Mutating a nanobody against an ABM domain-containing protein

Our target is an ABM domain-containing protein from Micrococcales: MKLQILNQTPHATGDNLSSLRKVSHTMIRTILTLQVAPERVRALLGFYETEKILQKSIDMSGAVAGEFAVSTDGSGTILVTALWPDRAAYDAWLANEFRAESNGRMAALLEDDAVGVGQSFEILHEVFGA

Our starting binder is a nanobody: QVQLQESGGGLVQAGGSLRLSCAASGNTSSILAMGWYRQAPGKEREFVAGIAGEATGYADSVKGRFTISRDNAKNTVYLQMNSLKPEDTAVYYCAAEPKSRLKNYWGQGTQVTVSS

This is the structural model for those sequences.
């Protein structure tokens, strides 16, 4: 549950504004796991980069960050991750026109053989490096 | 498996209104988002409106004229189409995006024809 967030009081102290937002609500991590043929990984990355999908999730729907990562085992397993300030921001992305249209083009690029699994998680504990 | 059943299409005069419905059945708890697409003769299928949770989104061409809504008790999504124009003439398709698939489930489509 919200162990760390529950004991904090919002204030304007200046060295980490992200911590102030966390006091008011639980952030959401989303993970899209894609399995593609290893030779298609580069094309899919190119699609994400050309369409600026991750940047648009930030600009249009308020995502905090996003990553496109491939498994180091050469299997073609891909993680597309994003961090959201709350569930409402993620729902706005799911309803977004650009997302709906680009998702259709992505599915066509993958030729119906790719398997995608989307999950969302409440972030209950974080630490950051220096 | 999700099945989608559309209704509400038809012929209407320009400036008129129509309300489309899309009832979802089957494994509806697996649905991430729902929406409407349309395809006019000689054109590619295009996004019209979408809904996920409380959030809604619209194509620029329909903003302010169309409203998407959902009745969770009935697993039904509606598209209220006001101030219709001849260029809104198309087959309208309901779509559902599942959590576990990249591809949407699609309805059979319902014809909307706007006469001038």
């Amino acid at each position: 549950m919200k162990l760390q967030i529950l004991n904090q009081t919002p204030h304007a102290t200046g060295d980490n504004l992200s911590s102030l937002r966390k006091v008011s609500h639980t952030m959401i991590r989303t993970i899209l796991t894609l399995q593609v043929a290893p030779e298609r990984v580069r094309a899919l990355l190119g699609f994400y980069e050309t369409e600026k999908i991750l940047q648009k999730s930030i600009d249009m729907s308020g995502a905090v960050a996003g990553e496109f990562a491939v498994s180091t085992d050469g299997s073609g397993t891909i993680l597309v991750t994003a961090l959201w300030p709350d569930r409402a921001a993620y729902d706005a992305w799911l309803a977004n026109e650009f997302r709906a249209e680009s998702n259709g083009r992505m599915a066509a690029l993958l030729e119906d053989d790719a398997v995608g699994v989307g999950q969302s998680f409440e972030i209950l504990h974080e630490v950051f490096g220096a | 498996q999700v099945q989608l059943q559309e209704s509400g299409g038809g012929l209407v005069q320009a400036g008129g209104s129509l309300r489309l419905s899309c009832a979802a059945s089957g494994n509806t708890s697996s649905i991430l988002a729902m929406g409407w697409y349309r395809q006019a003769p000689g054109k590619e299928r295009e996004f019209v409106a979408g809904i996920a949770g409380e959030a809604t989104g619209y194509a620029d061409s329909v903003k302010g004229r169309f409203t998407i809504s959902r009745d969770n008790a009935k697993n039904t999504v509606y598209l209220q189409m006001n101030s219709l124009k001849p260029e809104d003439t198309a087959v309208y398709y309901c779509a559902a995006e599942p959590k576990s698939r990249l591809k949407n489930y699609w309805g059979q489509g319902t014809q909307v024809t706007v006469s001038s």

The site combines a helical stretch of the target, from Tyr90 to Ala107, with strand residues including Leu32, Leu34 and Val115 to Gly118. We number each chain sequentially, without an antibody scheme. Every structure and outcome here is computed rather than measured. Each mutant is compared with the best design so far, which we call the template.

We begin with R101I in CDR3, where the arginine grazes target Gly116. Once this mutation is made, the binder is predicted to grip more loosely than the template. No reliable pose emerges, so we can only guess that the position prefers a polar side chain.

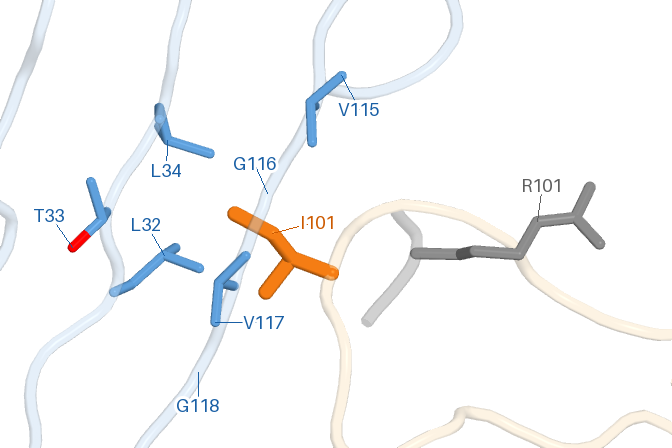
R101I overlaid on the template's pose near target Leu32 and Gly116, with the old side chain gray, the new one orange and the target blue. Each close-up shows one of several predicted models, with close polar atoms joined by dashes; the text follows the consensus of the predictions, so the two can differ.

I51P changes a CDR2 isoleucine that brushes target Ala95. According to the prediction, this mutant binds worse than the template. Its placement is uncertain; perhaps proline, rigid and lacking an amide hydrogen, distorts CDR2.

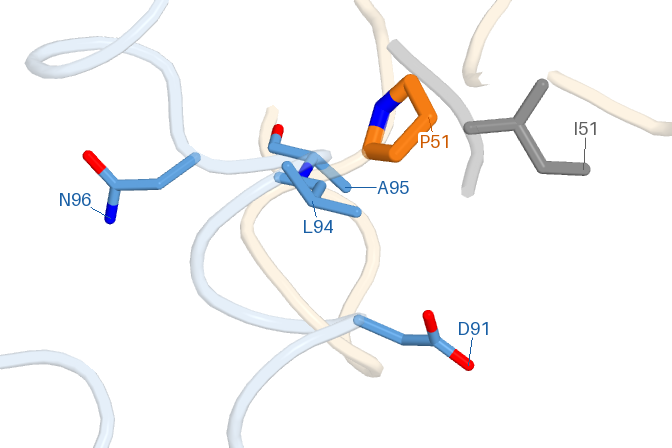
I51P overlaid on the template's pose near target Leu94 and Ala95.

Now take E97F with L102V, both in CDR3. The glutamate forms a salt bridge with target Arg99, while the leucine rests on target Ala114 and Gly116 and makes a backbone hydrogen bond to Asn103. The computed verdict on the pair is reduced affinity. There is no dependable pose, and although losing the salt bridge is a plausible cause, either mutation could be responsible.

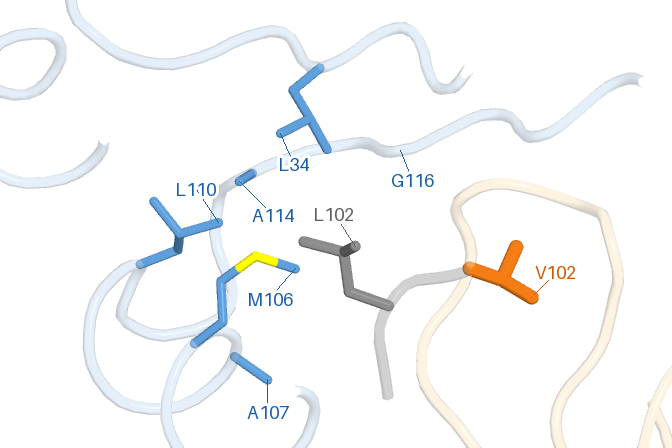
L102V overlaid on the template's pose near target Ala114 and Gly116.

G57S replaces a CDR2 glycine that only just reaches target Ala95. Versus the template, this mutant is expected to be by far the stronger binder, and it becomes our template. The serine lies against target Ala95 and Asn96 and hydrogen-bonds to the backbone of target Glu97. Elsewhere, binder Arg101 gains a hydrogen bond to target Tyr90, and binder Asp60 no longer sits near the like charge of target Glu97. The added side chain probably anchors CDR2 where glycine offered little.

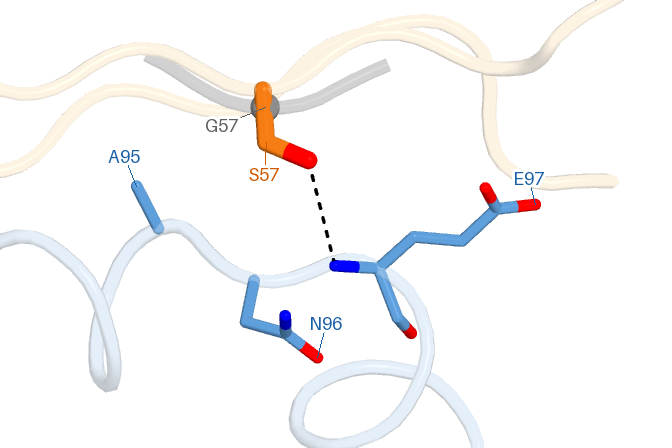
G57S beside target Ala95, Asn96 and Glu97.

In CDR1, A33V alters an alanine resting on target Leu94. With valine in place, the modelled grip is tighter than the template's, so we keep it. The partner is still target Leu94, and the larger hydrophobic group presumably fills the space beside it better.

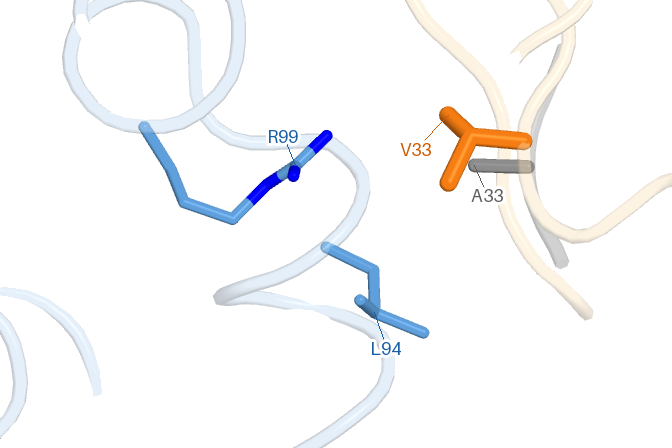
A33V beside target Leu94 and Arg99.

Y58N and K103A come together. The CDR2 tyrosine skims target Glu97, and the CDR3 lysine skims target Ala107. The prediction has this mutant binding worse than the template. Both replacements make only glancing contacts, and binder Arg101 loses a backbone hydrogen bond to target Asn103. The cost may be indirect, and we cannot assign it to either mutation.

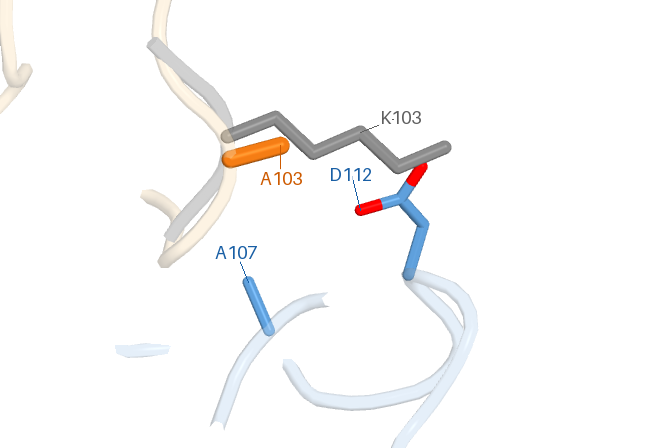
K103A beside target Ala107 and Asp112.

S57Y and A59T both fall in CDR2. The serine holds target Ala95, Asn96 and the Glu97 backbone, while the alanine hardly reaches that glutamate. The pair is computed to enhance affinity, and both enter the template. Tyrosine gives up the serine's hydrogen bond but spreads across all three target residues, and threonine hydrogen-bonds to target Glu97. Broader packing, the new bond or both could account for the gain.

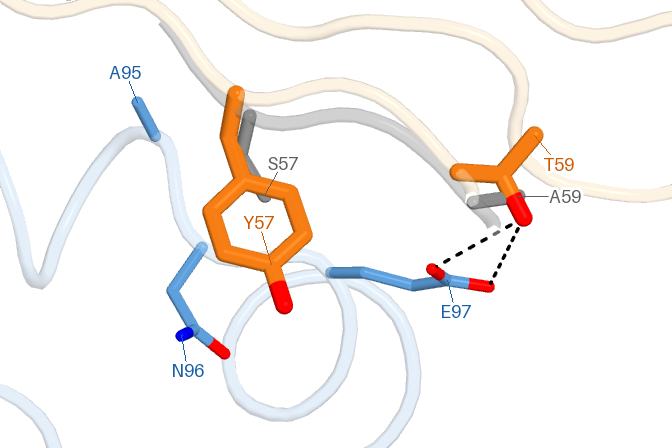
S57Y and A59T beside target Ala95, Asn96 and Glu97.

Consider G50Q with S100T. The CDR2 glycine lightly touches target Ala95, and the CDR3 serine sits against target Gly116. Against the template, this mutant is predicted to be much the weaker binder. Glutamine hydrogen-bonds to the backbone of target Leu94 and Ala95, but threonine keeps little contact with Gly116. Binder Phe47 also loses target Glu101, and binder Thr59 loses its hydrogen bond. Added bulk at either position may shift the whole interface.

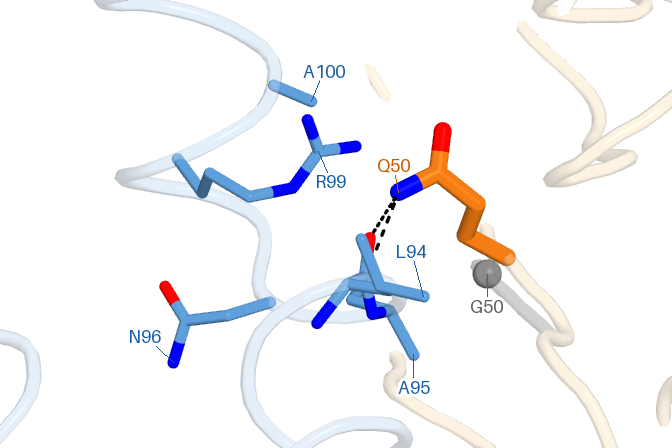
G50Q beside target Leu94, Ala95 and Arg99.

K99S changes a CDR3 lysine whose backbone hydrogen-bonds to that of target Gly118. Once it is made, the binder is expected to hold about as tightly as the template, which we retain. The bond survives while neighboring contacts rearrange, probably because it involves no side-chain atoms.

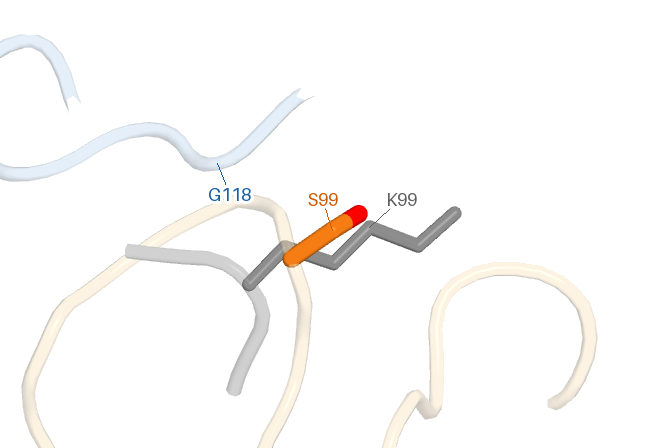
K99S beside target Gly118.

T59R replaces the CDR2 threonine that hydrogen-bonds to target Glu97. By the prediction, this mutant binds much like the template, so threonine stays. Despite its opposite charge, arginine only grazes the glutamate. The threonine's bond therefore seems dispensable, which suggests, without proving, that binder Tyr57 supplies more of their joint gain.

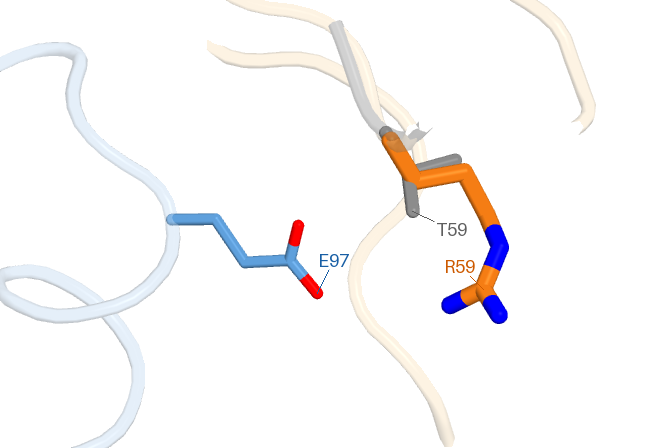
T59R beside target Glu97.

E97P concerns the binder's own Glu97, now salt-bridged to target Arg99 and hydrogen-bonded to target Asn103. The computed verdict is a large loss of affinity relative to the template. No trustworthy pose remains. Like phenylalanine earlier, proline cannot supply these polar interactions, and it may also bend CDR3.

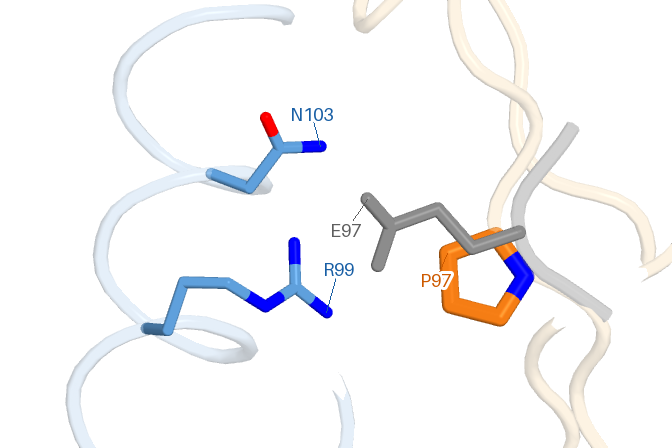
E97P overlaid on the template's pose near target Arg99 and Asn103.

Y57L swaps the CDR2 tyrosine covering target Ala95, Asn96 and Glu97. Versus the template, this mutant is expected to be a far weaker binder. It cannot be placed with confidence. Since serine and tyrosine both serve here, this partly polar patch may welcome a hydroxyl or a flat ring more than a branched hydrocarbon.

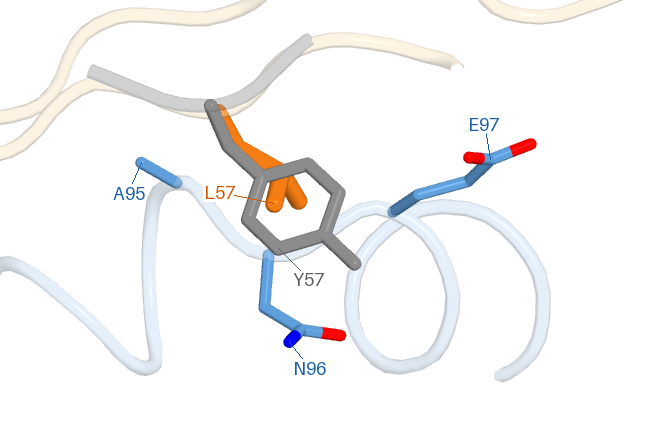
Y57L overlaid on the template's pose near target Ala95, Asn96 and Glu97.

S100N alters the CDR3 serine lying against target Gly116. With this mutation, the modelled grip is about as tight as the template's, and we keep serine. Asparagine makes less contact, but binder Arg101 gains a main-chain hydrogen bond with target Gly116, possibly offsetting losses such as the bond from binder Glu97 to target Asn103.

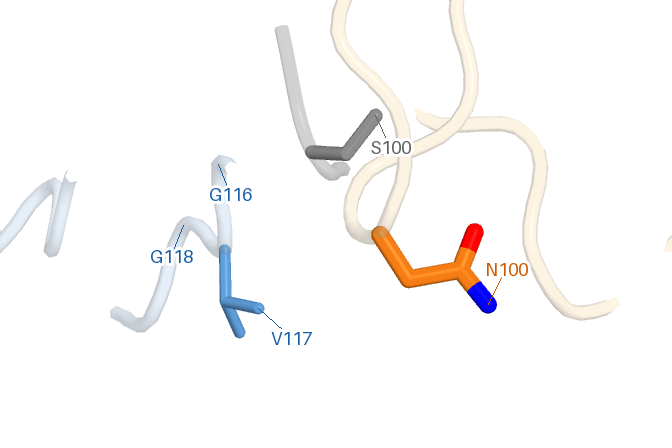
S100N beside target Gly116, Val117 and Gly118.

R101H revisits the CDR3 arginine, which now leans on target Leu32, bonds through its backbone to target Asn103 and sits near the like charge of target Arg99. According to the prediction, binding is essentially unchanged, and the template stands. Histidine preserves both contacts without the charge conflict. Recalling isoleucine, tested in an earlier template, we might infer that a flat, polar group matters more than charge.

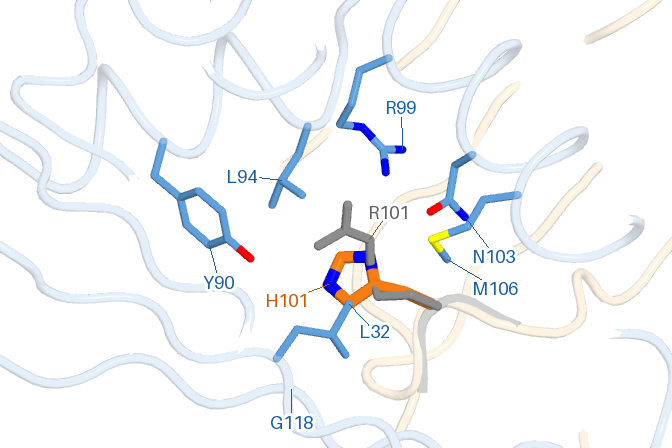
R101H beside target Leu32, Arg99 and Asn103.

K99Y replaces the CDR3 lysine paired, backbone to backbone, with target Gly118. It is computed to reduce affinity sharply, so the template stays. The pairing persists, but binder Glu97 loses its bond to target Asn103 and binder Ser100 its packing on target Gly116. S100N tolerates similar losses, so the contacts do not fully explain this. Since serine is accepted at binder position 99, the ring may simply be too bulky.

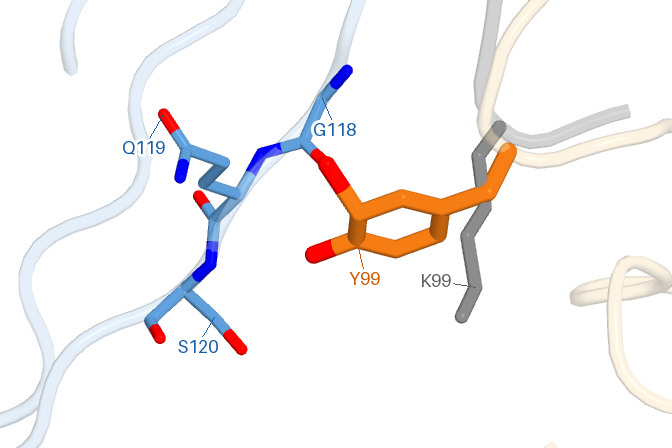
K99Y beside target Gly118, Gln119 and Ser120.

Our best design carries A33V, G57Y and A59T, has a confidently modelled interface, and is predicted to bind far better than the start: QVQLQESGGGLVQAGGSLRLSCAASGNTSSILVMGWYRQAPGKEREFVAGIAGEATYYTDSVKGRFTISRDNAKNTVYLQMNSLKPEDTAVYYCAAEPKSRLKNYWGQGTQVTVSS

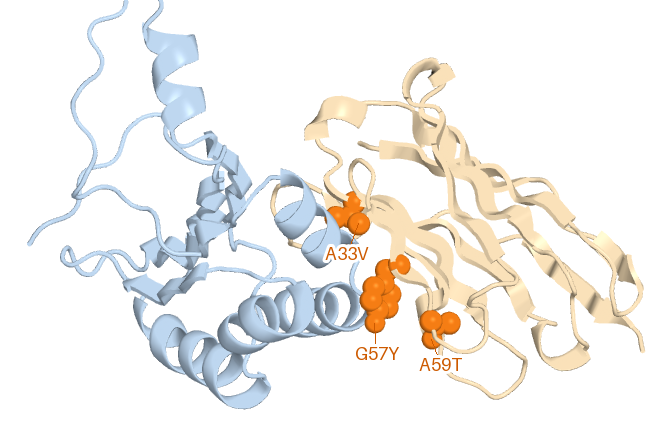
The whole final complex, with the target pale blue, the binder pale orange and the side chains that differ from the start as orange spheres.

So what does this target want? Along its helical stretch, the predictions favor hydrophobic cover for target Leu94 from binder Leu32, Val33 and Ala52, with framework Phe47 against target Glu97, Ala100 and Glu101. At binder position 57 they favor tyrosine, tested alongside Thr59, with serine also preferred to glycine. Binder position 59 accepts threonine or arginine.

In CDR3, they favor a glutamate at 97 facing target Arg99, lysine or serine at 99 for backbone pairing with target Gly118, a small polar residue at 100, and arginine or histidine at 101. They disfavor proline at binder positions 51 and 97, leucine at 57, tyrosine at 99 and isoleucine at 101. They also caution against combinations like G50Q with S100T, which add hydrogen bonds at the expense of contacts already in place.